Client: The site on this bacterial cupin type-2 domain-containing protein mixes greasy methionines, leucines and prolines with charged side chains and exposed backbone. How does a minibinder cover the first kind while satisfying the rest?

The target is: MALPHARSGQLIDIRPLGERITAAVSNALFKTPQLELMRLVLPSGKGMPEHAVPGPLTIQCLEGAIELRAHQTTQILHAGELVYLAGGEPHALHALEDSSILLTLLLLPH

The starting binder is: HRPKRYKVKMTLFNEDDEKVATVIAKQDENGEFKVVKVKPVAERVDATLAIFNIYDDETGGYAGVLILSIDQKNKTPEEIFEVYKQNVYDHLN

Modelled complex:
């Protein structure tokens, strides 16, 4: 059985994994009916193929360096940088080095 | 007054980031996910990534996303969905 998501008021550690990143896997941090957060771990050279999600999201780099392709433009995110994307906007990610990112997603009854 | 039921769309990608299948499953009255549509590129596929988009089946509202790094070789998309179906239930609770 998987461990439960964080509950209301519980601290979640999103600091860089550092050397532990090589043994880490992506995981959900919490989910409510309105909001979902997850840490996505992308080894160097791996990524997320072009896709879209229906709700708005932010993509925040926690460590490493991530290429974000959206609107036929490529941007590189480093630790401490994030991008907002509206719902339905196609995007792809590519890790230039071992990276982790925080995804924050708005879940809406639409 | 019915309990909420979900629809899930699993999209599978191989190690070259190519989409190899889409599976749509819906919960029945008992809460069991039943596959209702499969769009594979071949009967059996290799997959290293699964993206599950989860929707309220009645309203169409967006209810969540689950992203898994996986290691499935020479499987039908339905078999892969069955391997990870419990992860979807866990994500929704």
């Amino acid at each position: 059985m998987a461990l439960p998501h964080a509950r209301s008021g519980q601290l979640i550690d999103i600091r860089p994994l550092g050397e532990r990143i090589t043994a880490a896997v992506s995981n959900a941090l919490f989910k409510t009916p309105q909001l979902e957060l997850m840490r996505l771990v992308l080894p160097s050279g791996k990524g997320m193929p072009e896709h879209a999600v229906p709700g708005p999201l932010t993509i925040q780099c926690l460590e490493g360096a991530i290429e974000l392709r959206a609107h036929q433009t490529t941007q590189i995110l480093h630790a401490g940088e994030l991008v907002y994307l509206a719902g339905g906007e196609p995007h792809a990610l590519h890790a230039l080095e071992d990276s982790s990112i925080l995804l924050t997603l708005l879940l809406l009854p639409h | 007054h019915r309990p909420k039921r979900y629809k899930v769309k699993m999209t599978l990608f191989n190690e070259d980031d190519e989409k190899v299948a889409t599976v749509i499953a819906k919960q029945d009255e008992n809460g069991e996910f039943k596959v209702v549509k499969v769009k594979p590129v071949a009967e059996r596929v290799d997959a290293t990534l699964a993206i599950f988009n989860i929707y309220d089946d009645e309203t169409g509202g967006y209810a969540g996303v689950l992203i898994l790094s996986i290691d499935q070789k020479n499987k039908t998309p339905e078999e892969i969905f069955e391997v990870y179906k419990q992860n979807v239930y866990d994500h929704l609770n």

Consultant: We can compare each variant with the best design so far. The structures and binding effects are all model predictions, and experiments might show something different.

Client: Binder L49 rests on target M48 and P49, Y55 on target P54, and I67 on target M38 and M48. Does L49A/Y55Q/I67V hold the target more firmly than the start?

Consultant: No, less firmly, by prediction. No reliable bound arrangement emerges. All three edits remove nonpolar surface, a plausible cause, though their shares can't be separated.

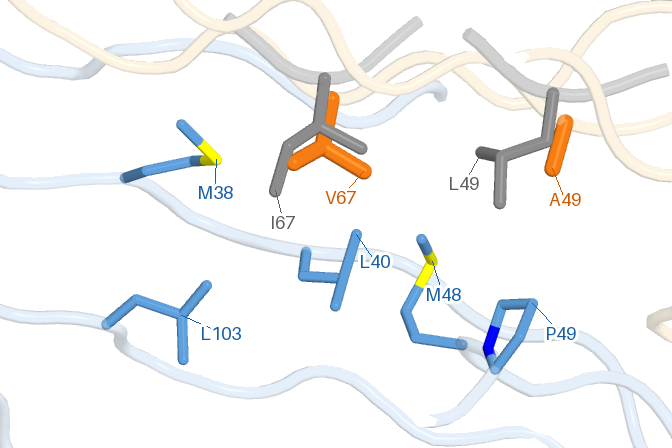
Binder edits I67V and L49A near target M38, M48 and P49, with old side chains gray, new ones orange and target residues blue. In every panel, a dashed line is a polar contact in that particular model; the text follows the consensus of the predictions, so the two can differ.

Client: Binder A63 hydrogen-bonds through its backbone to target K31, and G64 grazes target K31, E36 and L107. Would A63V/G64R bind less well than the start?

Consultant: Yes, far less well, with no dependable placement predicted. Glycine has no side chain, so arginine may simply not fit there.

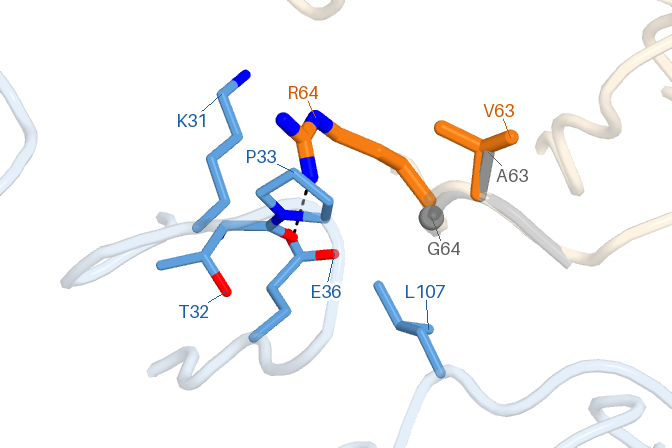
G64R and A63V beside target K31, E36 and L107.

Client: Binder G61 lightly brushes target L108, P109 and H110. Summarise the binding consequence of G61I/G64H, which also replaces the glycine near target K31.

Consultant: Greatly reduced predicted binding, and no trustworthy complex. Replacing both glycines could crowd the interface or strain their strand.

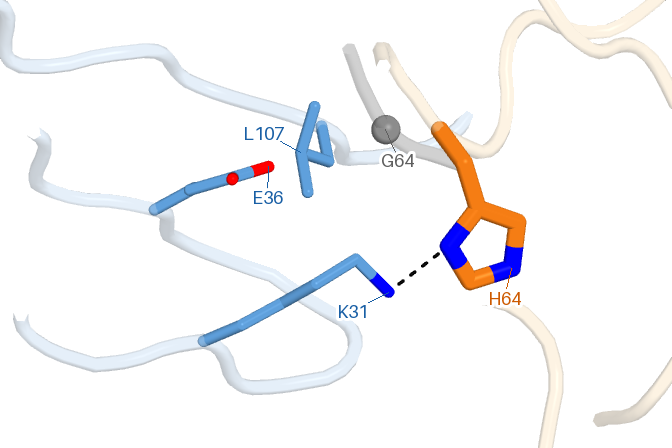
G64H beside target K31, E36 and L107.

Client: Binder N53 skims target A52, V53 and P54, while S69 has no lasting contact. Is N53L/S69L likely to hurt the interaction?

Consultant: No, it is predicted to help greatly, and this becomes the best design so far. L53 settles against target P54, and L69 against target L42. Both replace polar groups with hydrocarbon facing nonpolar partners, so either or both could supply the gain.

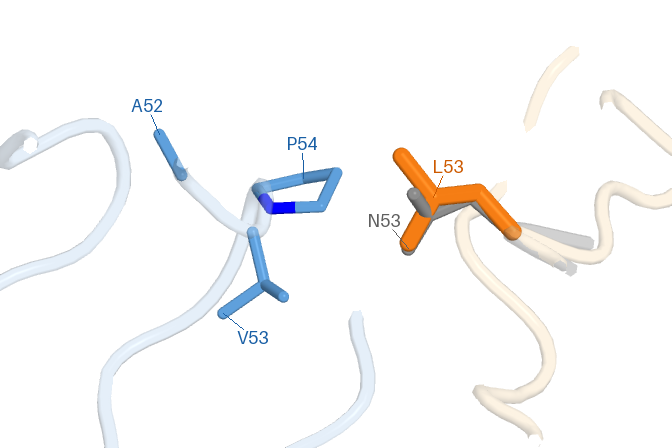
N53L beside target A52, V53 and P54.

Client: Binder F13 touches target P49, I51 target M48 and H51, and L69 target L42. Does F13R/I51L/L69Y grip more firmly than the best design so far?

Consultant: No, the modelled grip is far weaker, and the binder's position is uncertain. Putting a charge against proline may contribute, as may the altered shapes at 51 and 69.

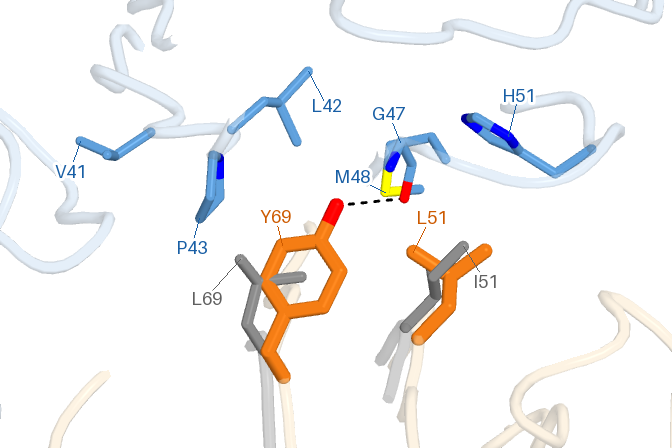
L69Y and I51L near target L42, M48 and H51.

Client: Binder L53 meets target P54, and I67 target M38, L40 and M48. Binder Y62 lies against target P54, G55, L107 and L108, pairing backbones with the last. Would L53N/Y62F/I67P bind less well?

Consultant: Yes, predicted binding falls. F62 keeps those contacts, but N53 and binder Y55 no longer press on target P54, and P67 misses target L40. Losing the leucine's packing is a plausible cause, though it isn't isolated.

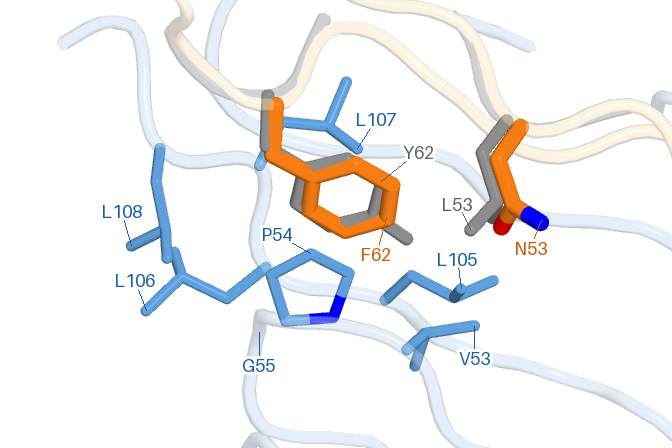
Y62F and L53N near target V53, P54, L107 and L108.

Client: Binder G64 only just reaches target K31, E36 and L107, and N87, in the binder's helix, makes no consistent contact. What does G64I/N87F do to binding?

Consultant: It sharply reduces predicted binding, leaving no credible docking. Three different replacements of G64 now share that result, which suggests a lack of room, although each comes with another edit.

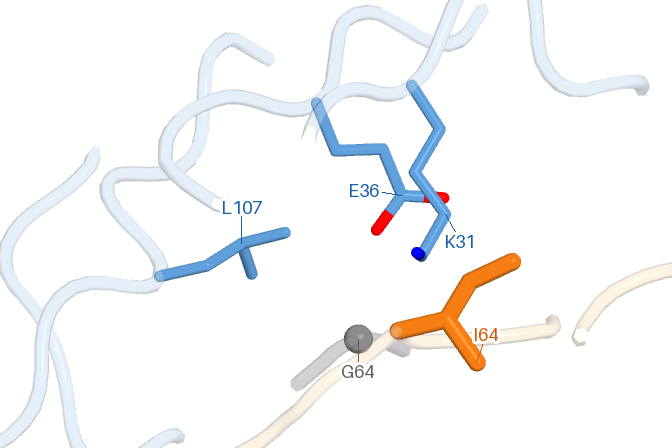
G64I beside target K31, E36 and L107.

Client: Binder H91 leans on target K31 and hydrogen-bonds to target E36. A63's backbone bonds to the same lysine, and L69 touches target L42. Is A63V/L69V/H91Y likely to hurt?

Consultant: Yes, it is expected to hurt badly. V63 and Y91 keep the hydrogen bonds, and Y91 adds packing on target E36, but V69 loses target L42 and binder I67 loses target M38. Valine may be too short at 69, and the larger ring at 91 may shift the binder.

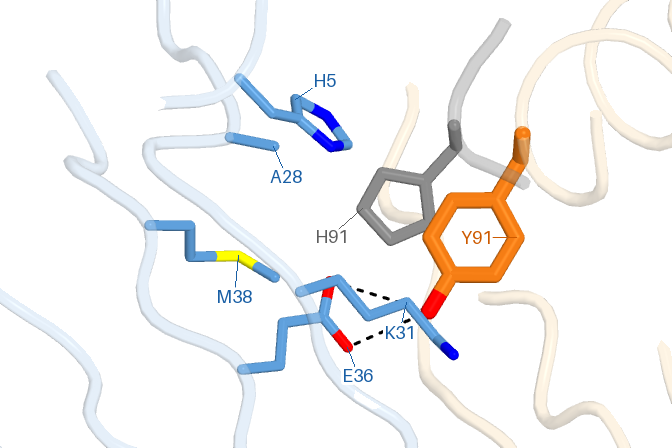
H91Y near target K31, E36 and M38.

Client: Binder L49 covers target M48 and P49, Y55 covers target P54, and A63 bonds to target K31. Does L49T/Y55E/A63Q leave the target more firmly bound?

Consultant: No, less firmly in the model. Q63 retains the backbone bond, but T49 reaches only target P49 and E55 has no stable partner. Binder I51 also loses target M48, and Y62 its packing on target L108. Thinner nonpolar coverage probably explains it.

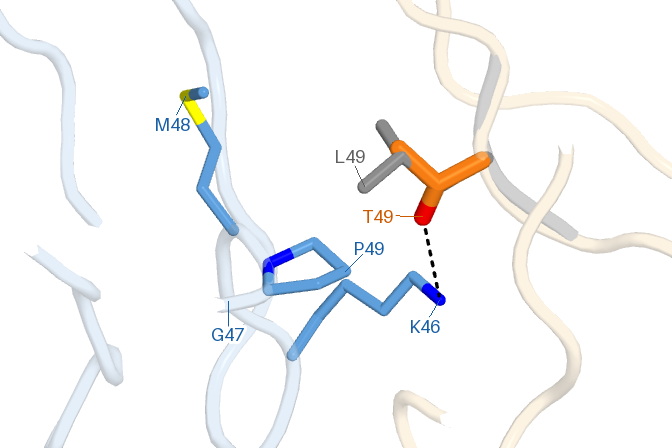
L49T beside target M48 and P49.

Client: Binder L53 and Y62 share target P54, and Y62 pairs backbones with target L108. Would L53I/Y62R bind less well?

Consultant: Yes, much less well, as computed. I53 merely grazes target A52, and binder Y55 leaves target P54. R62 keeps some packing but bonds to the backbone of target L106 instead of L108. The lost pairing or isoleucine's branching near the backbone could be responsible.

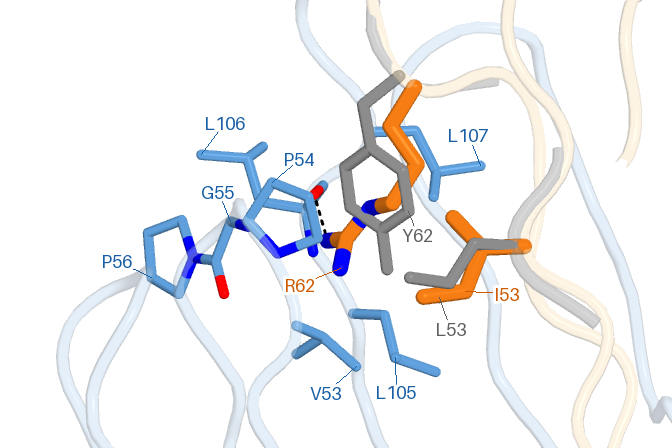
Y62R and L53I near target P54, G55, L106 and L107.

Client: Summarise the consequence of Y62F/A63L, at the binder positions whose backbones bond to target L108 and K31.

Consultant: Essentially unaltered predicted binding, so the edits aren't kept. Both bonds persist, L63 reaches target P109, and binder V65 reaches target M38, without evident benefit. The hydroxyl at 62 seems dispensable.

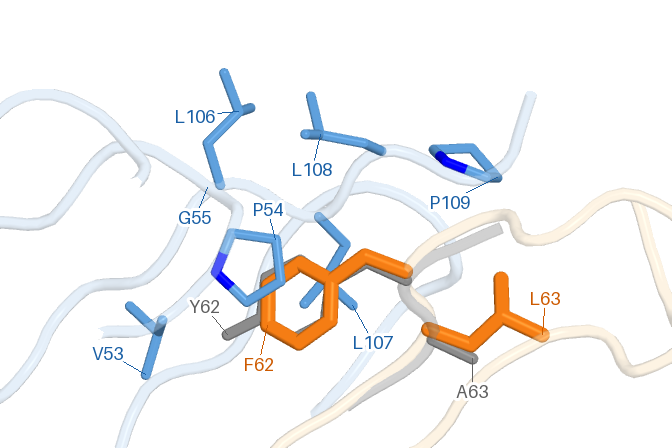
Y62F and A63L near target P54, L107, L108 and P109.

Client: Binder L49 sits on target M48 and P49, while G61 skirts target L108 through H110. Is L49V/G61V likely to hurt?

Consultant: Yes, the prediction is weaker binding. V49 keeps both partners, V61 just brushes target P109, and binder Y62 loses its packing on target L108. Valine at 61 may disturb its neighbour, though L49V can't be excluded.

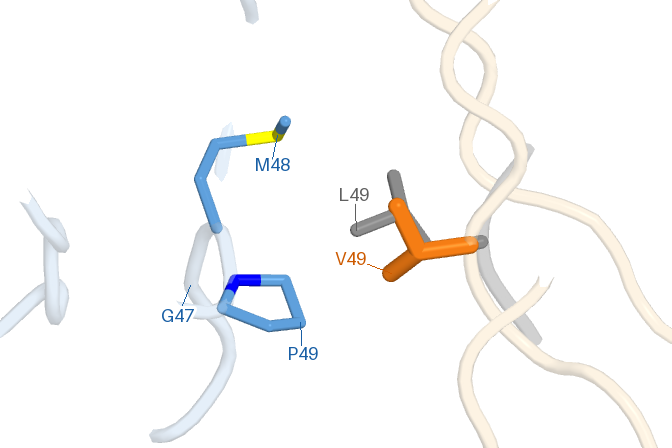
L49V beside target G47, M48 and P49.

Client: Binder Y62 spans target P54 to L108, and H91 engages target K31 and E36. Does Y62F/H91R give a firmer hold?

Consultant: No, a far looser one is predicted. F62 preserves its contacts. R91 forms a salt bridge with target E36 but leaves target K31, and binder I67 loses target M38. Since Y62F is tolerated alongside A63L, arginine is the likelier culprit: pairing charges need not compensate for a poorer fit.

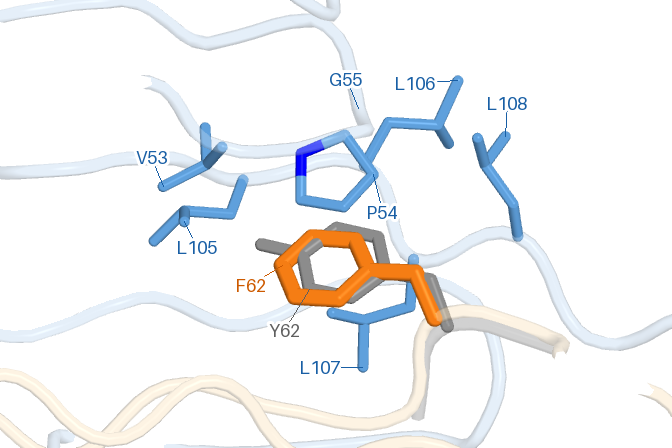
Y62F near target P54, G55, L107 and L108.

Client: Binder L49 contacts target M48 and P49, and G64 sits lightly by target K31, E36 and L107. Would L49M/G64W bind less well?

Consultant: Yes, far less well by prediction, with no convincing bound structure. Methionine's part is unknown, but the result fits the idea that this strand runs too close to the target for a bulky residue at 64.

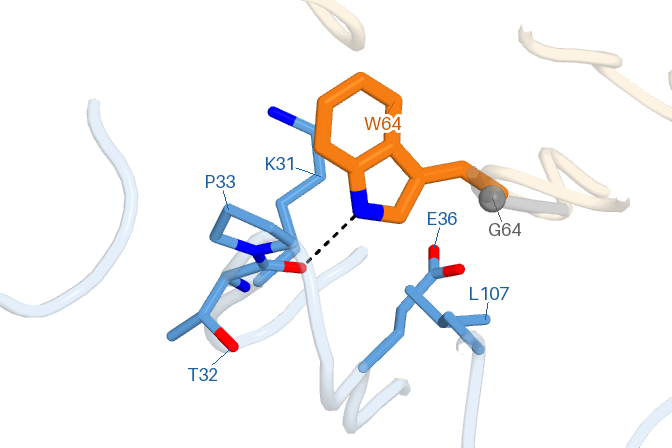
G64W beside target K31, E36 and L107.

Client: Binder R5 has no regular partner, N93 grazes target H5, and Y62 lies on target P54, G55, L107 and L108. What follows from R5K/Y62D/N93Q?

Consultant: About the same computed binding, so the best design so far stands. K5 and Q93 add no contacts. D62 loses target G55 but keeps the backbone pairing with target L108 and adds another bond to that backbone. The pairing may matter more than the aromatic ring.

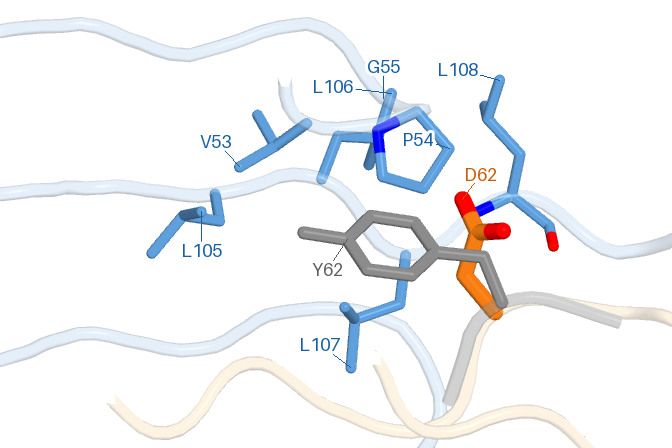
Y62D near target P54, L107 and L108.

Client: Binder V65 touches target L105 and bonds through its backbone to target E36, while L49 covers target M48 and P49. Is L49V/V65Y likely to hurt?

Consultant: No, it is predicted to help, and both edits carry forward. Y65 keeps the old contacts, packs against target H51 and V53, and hydrogen-bonds to that histidine. Binder V49 and I51 both lose target M48, so the gain probably comes from tyrosine's reach and polar tip.

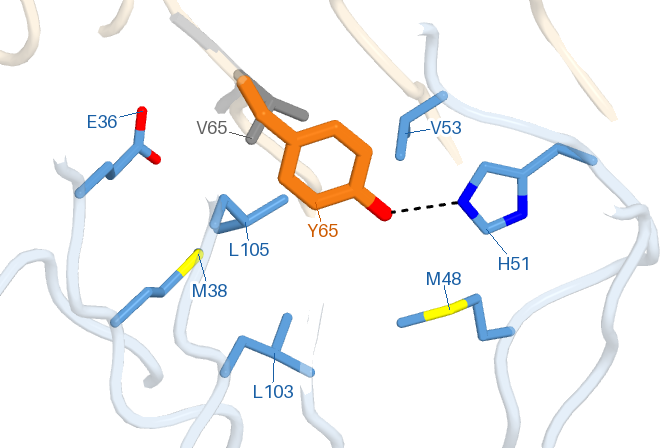
V65Y among target E36, H51, V53 and L105.

Client: Binder F13 rests on target P49, and A63 bonds to target K31. Does F13Y/A63V bind more firmly than the best design so far?

Consultant: No, about as firmly in the model, and neither edit is kept. Those contacts remain, V63 gains target P109, and binder Y65 loses its packing on target H51. This tolerance suggests that A63V's companions drive the losses in its earlier variants.

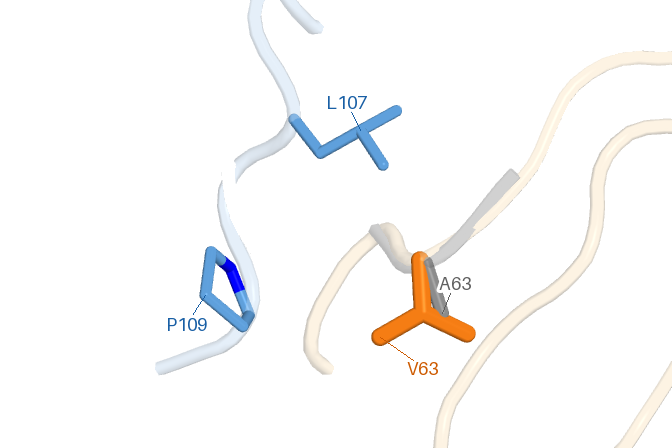
A63V beside target L107 and P109.

Client: Binder I51 touches target H51, I67 target M38, L40 and M48, and L69 target L42. Would I51Y/I67P/L69F bind less well?

Consultant: No, it is expected to bind better, and becomes the best design so far. Y51 lies against target M48, P49 and H51, hydrogen-bonding to that histidine and the proline's backbone. F69 spreads over target L42, K46 and M48, while P67 keeps isoleucine's partners. The two aromatic rings plausibly bury more surface, though no edit is isolated.

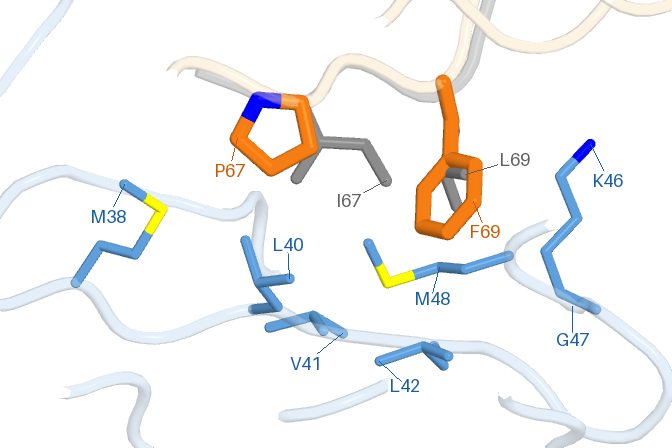
L69F and I67P near target M38, L40, L42, K46 and M48.

Client: Binder F13 meets target P49, L53 target V53 and P54, and Y65 target E36, H51, V53 and L105. Summarise the effect of F13K/L53Y/Y65E.

Consultant: Severely reduced predicted binding, with no reliable complex to inspect. Swapping two aromatic rings for charges probably sacrifices packing, and tyrosine may crowd position 53.

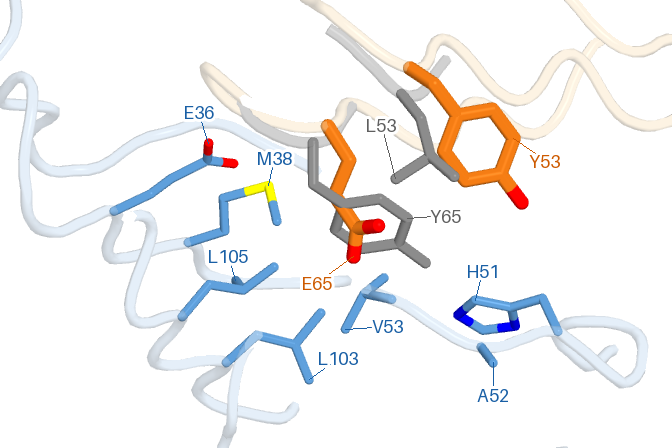
Y65E and L53Y near target E36, H51, V53 and L105.

Client: Which design is best overall?

Consultant: The one carrying L49V/I51Y/N53L/V65Y/I67P/S69F, with a confidently modelled interface and far better predicted binding than the start.

Its sequence is: HRPKRYKVKMTLFNEDDEKVATVIAKQDENGEFKVVKVKPVAERVDATVAYFLIYDDETGGYAGYLPLFIDQKNKTPEEIFEVYKQNVYDHLN

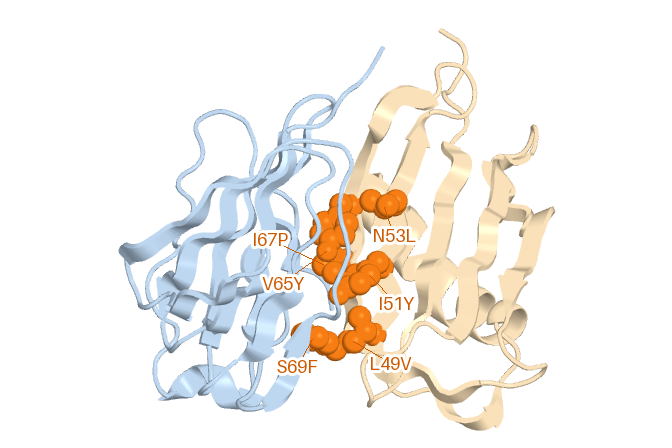
The whole final complex, with the target pale blue, the binder pale orange and side chains that differ from the start as orange spheres.

Client: What does this target want from a binder?

Consultant: The predictions favor broad nonpolar coverage from two binder strands. That means leucine at 53 against target V53 and P54, a large hydrophobic residue at 69 against target L42, and isoleucine or proline at 67 over target M38, L40 and M48. Tyrosines at 51 and 65 combine packing with hydrogen bonds to target H51, while rings at 13 and 55 cover target P49 and P54.

They also favor keeping the backbone bonds from binder 62, 63 and 65 to target L108, K31 and E36, with some freedom of side chain at 62 and 63. Keep histidine at 91 and glycine at 61 and especially 64. Avoid bulk at those glycines, and avoid charges at 13, 55 and 65. Because every variant combines edits, these preferences for individual positions remain inferences.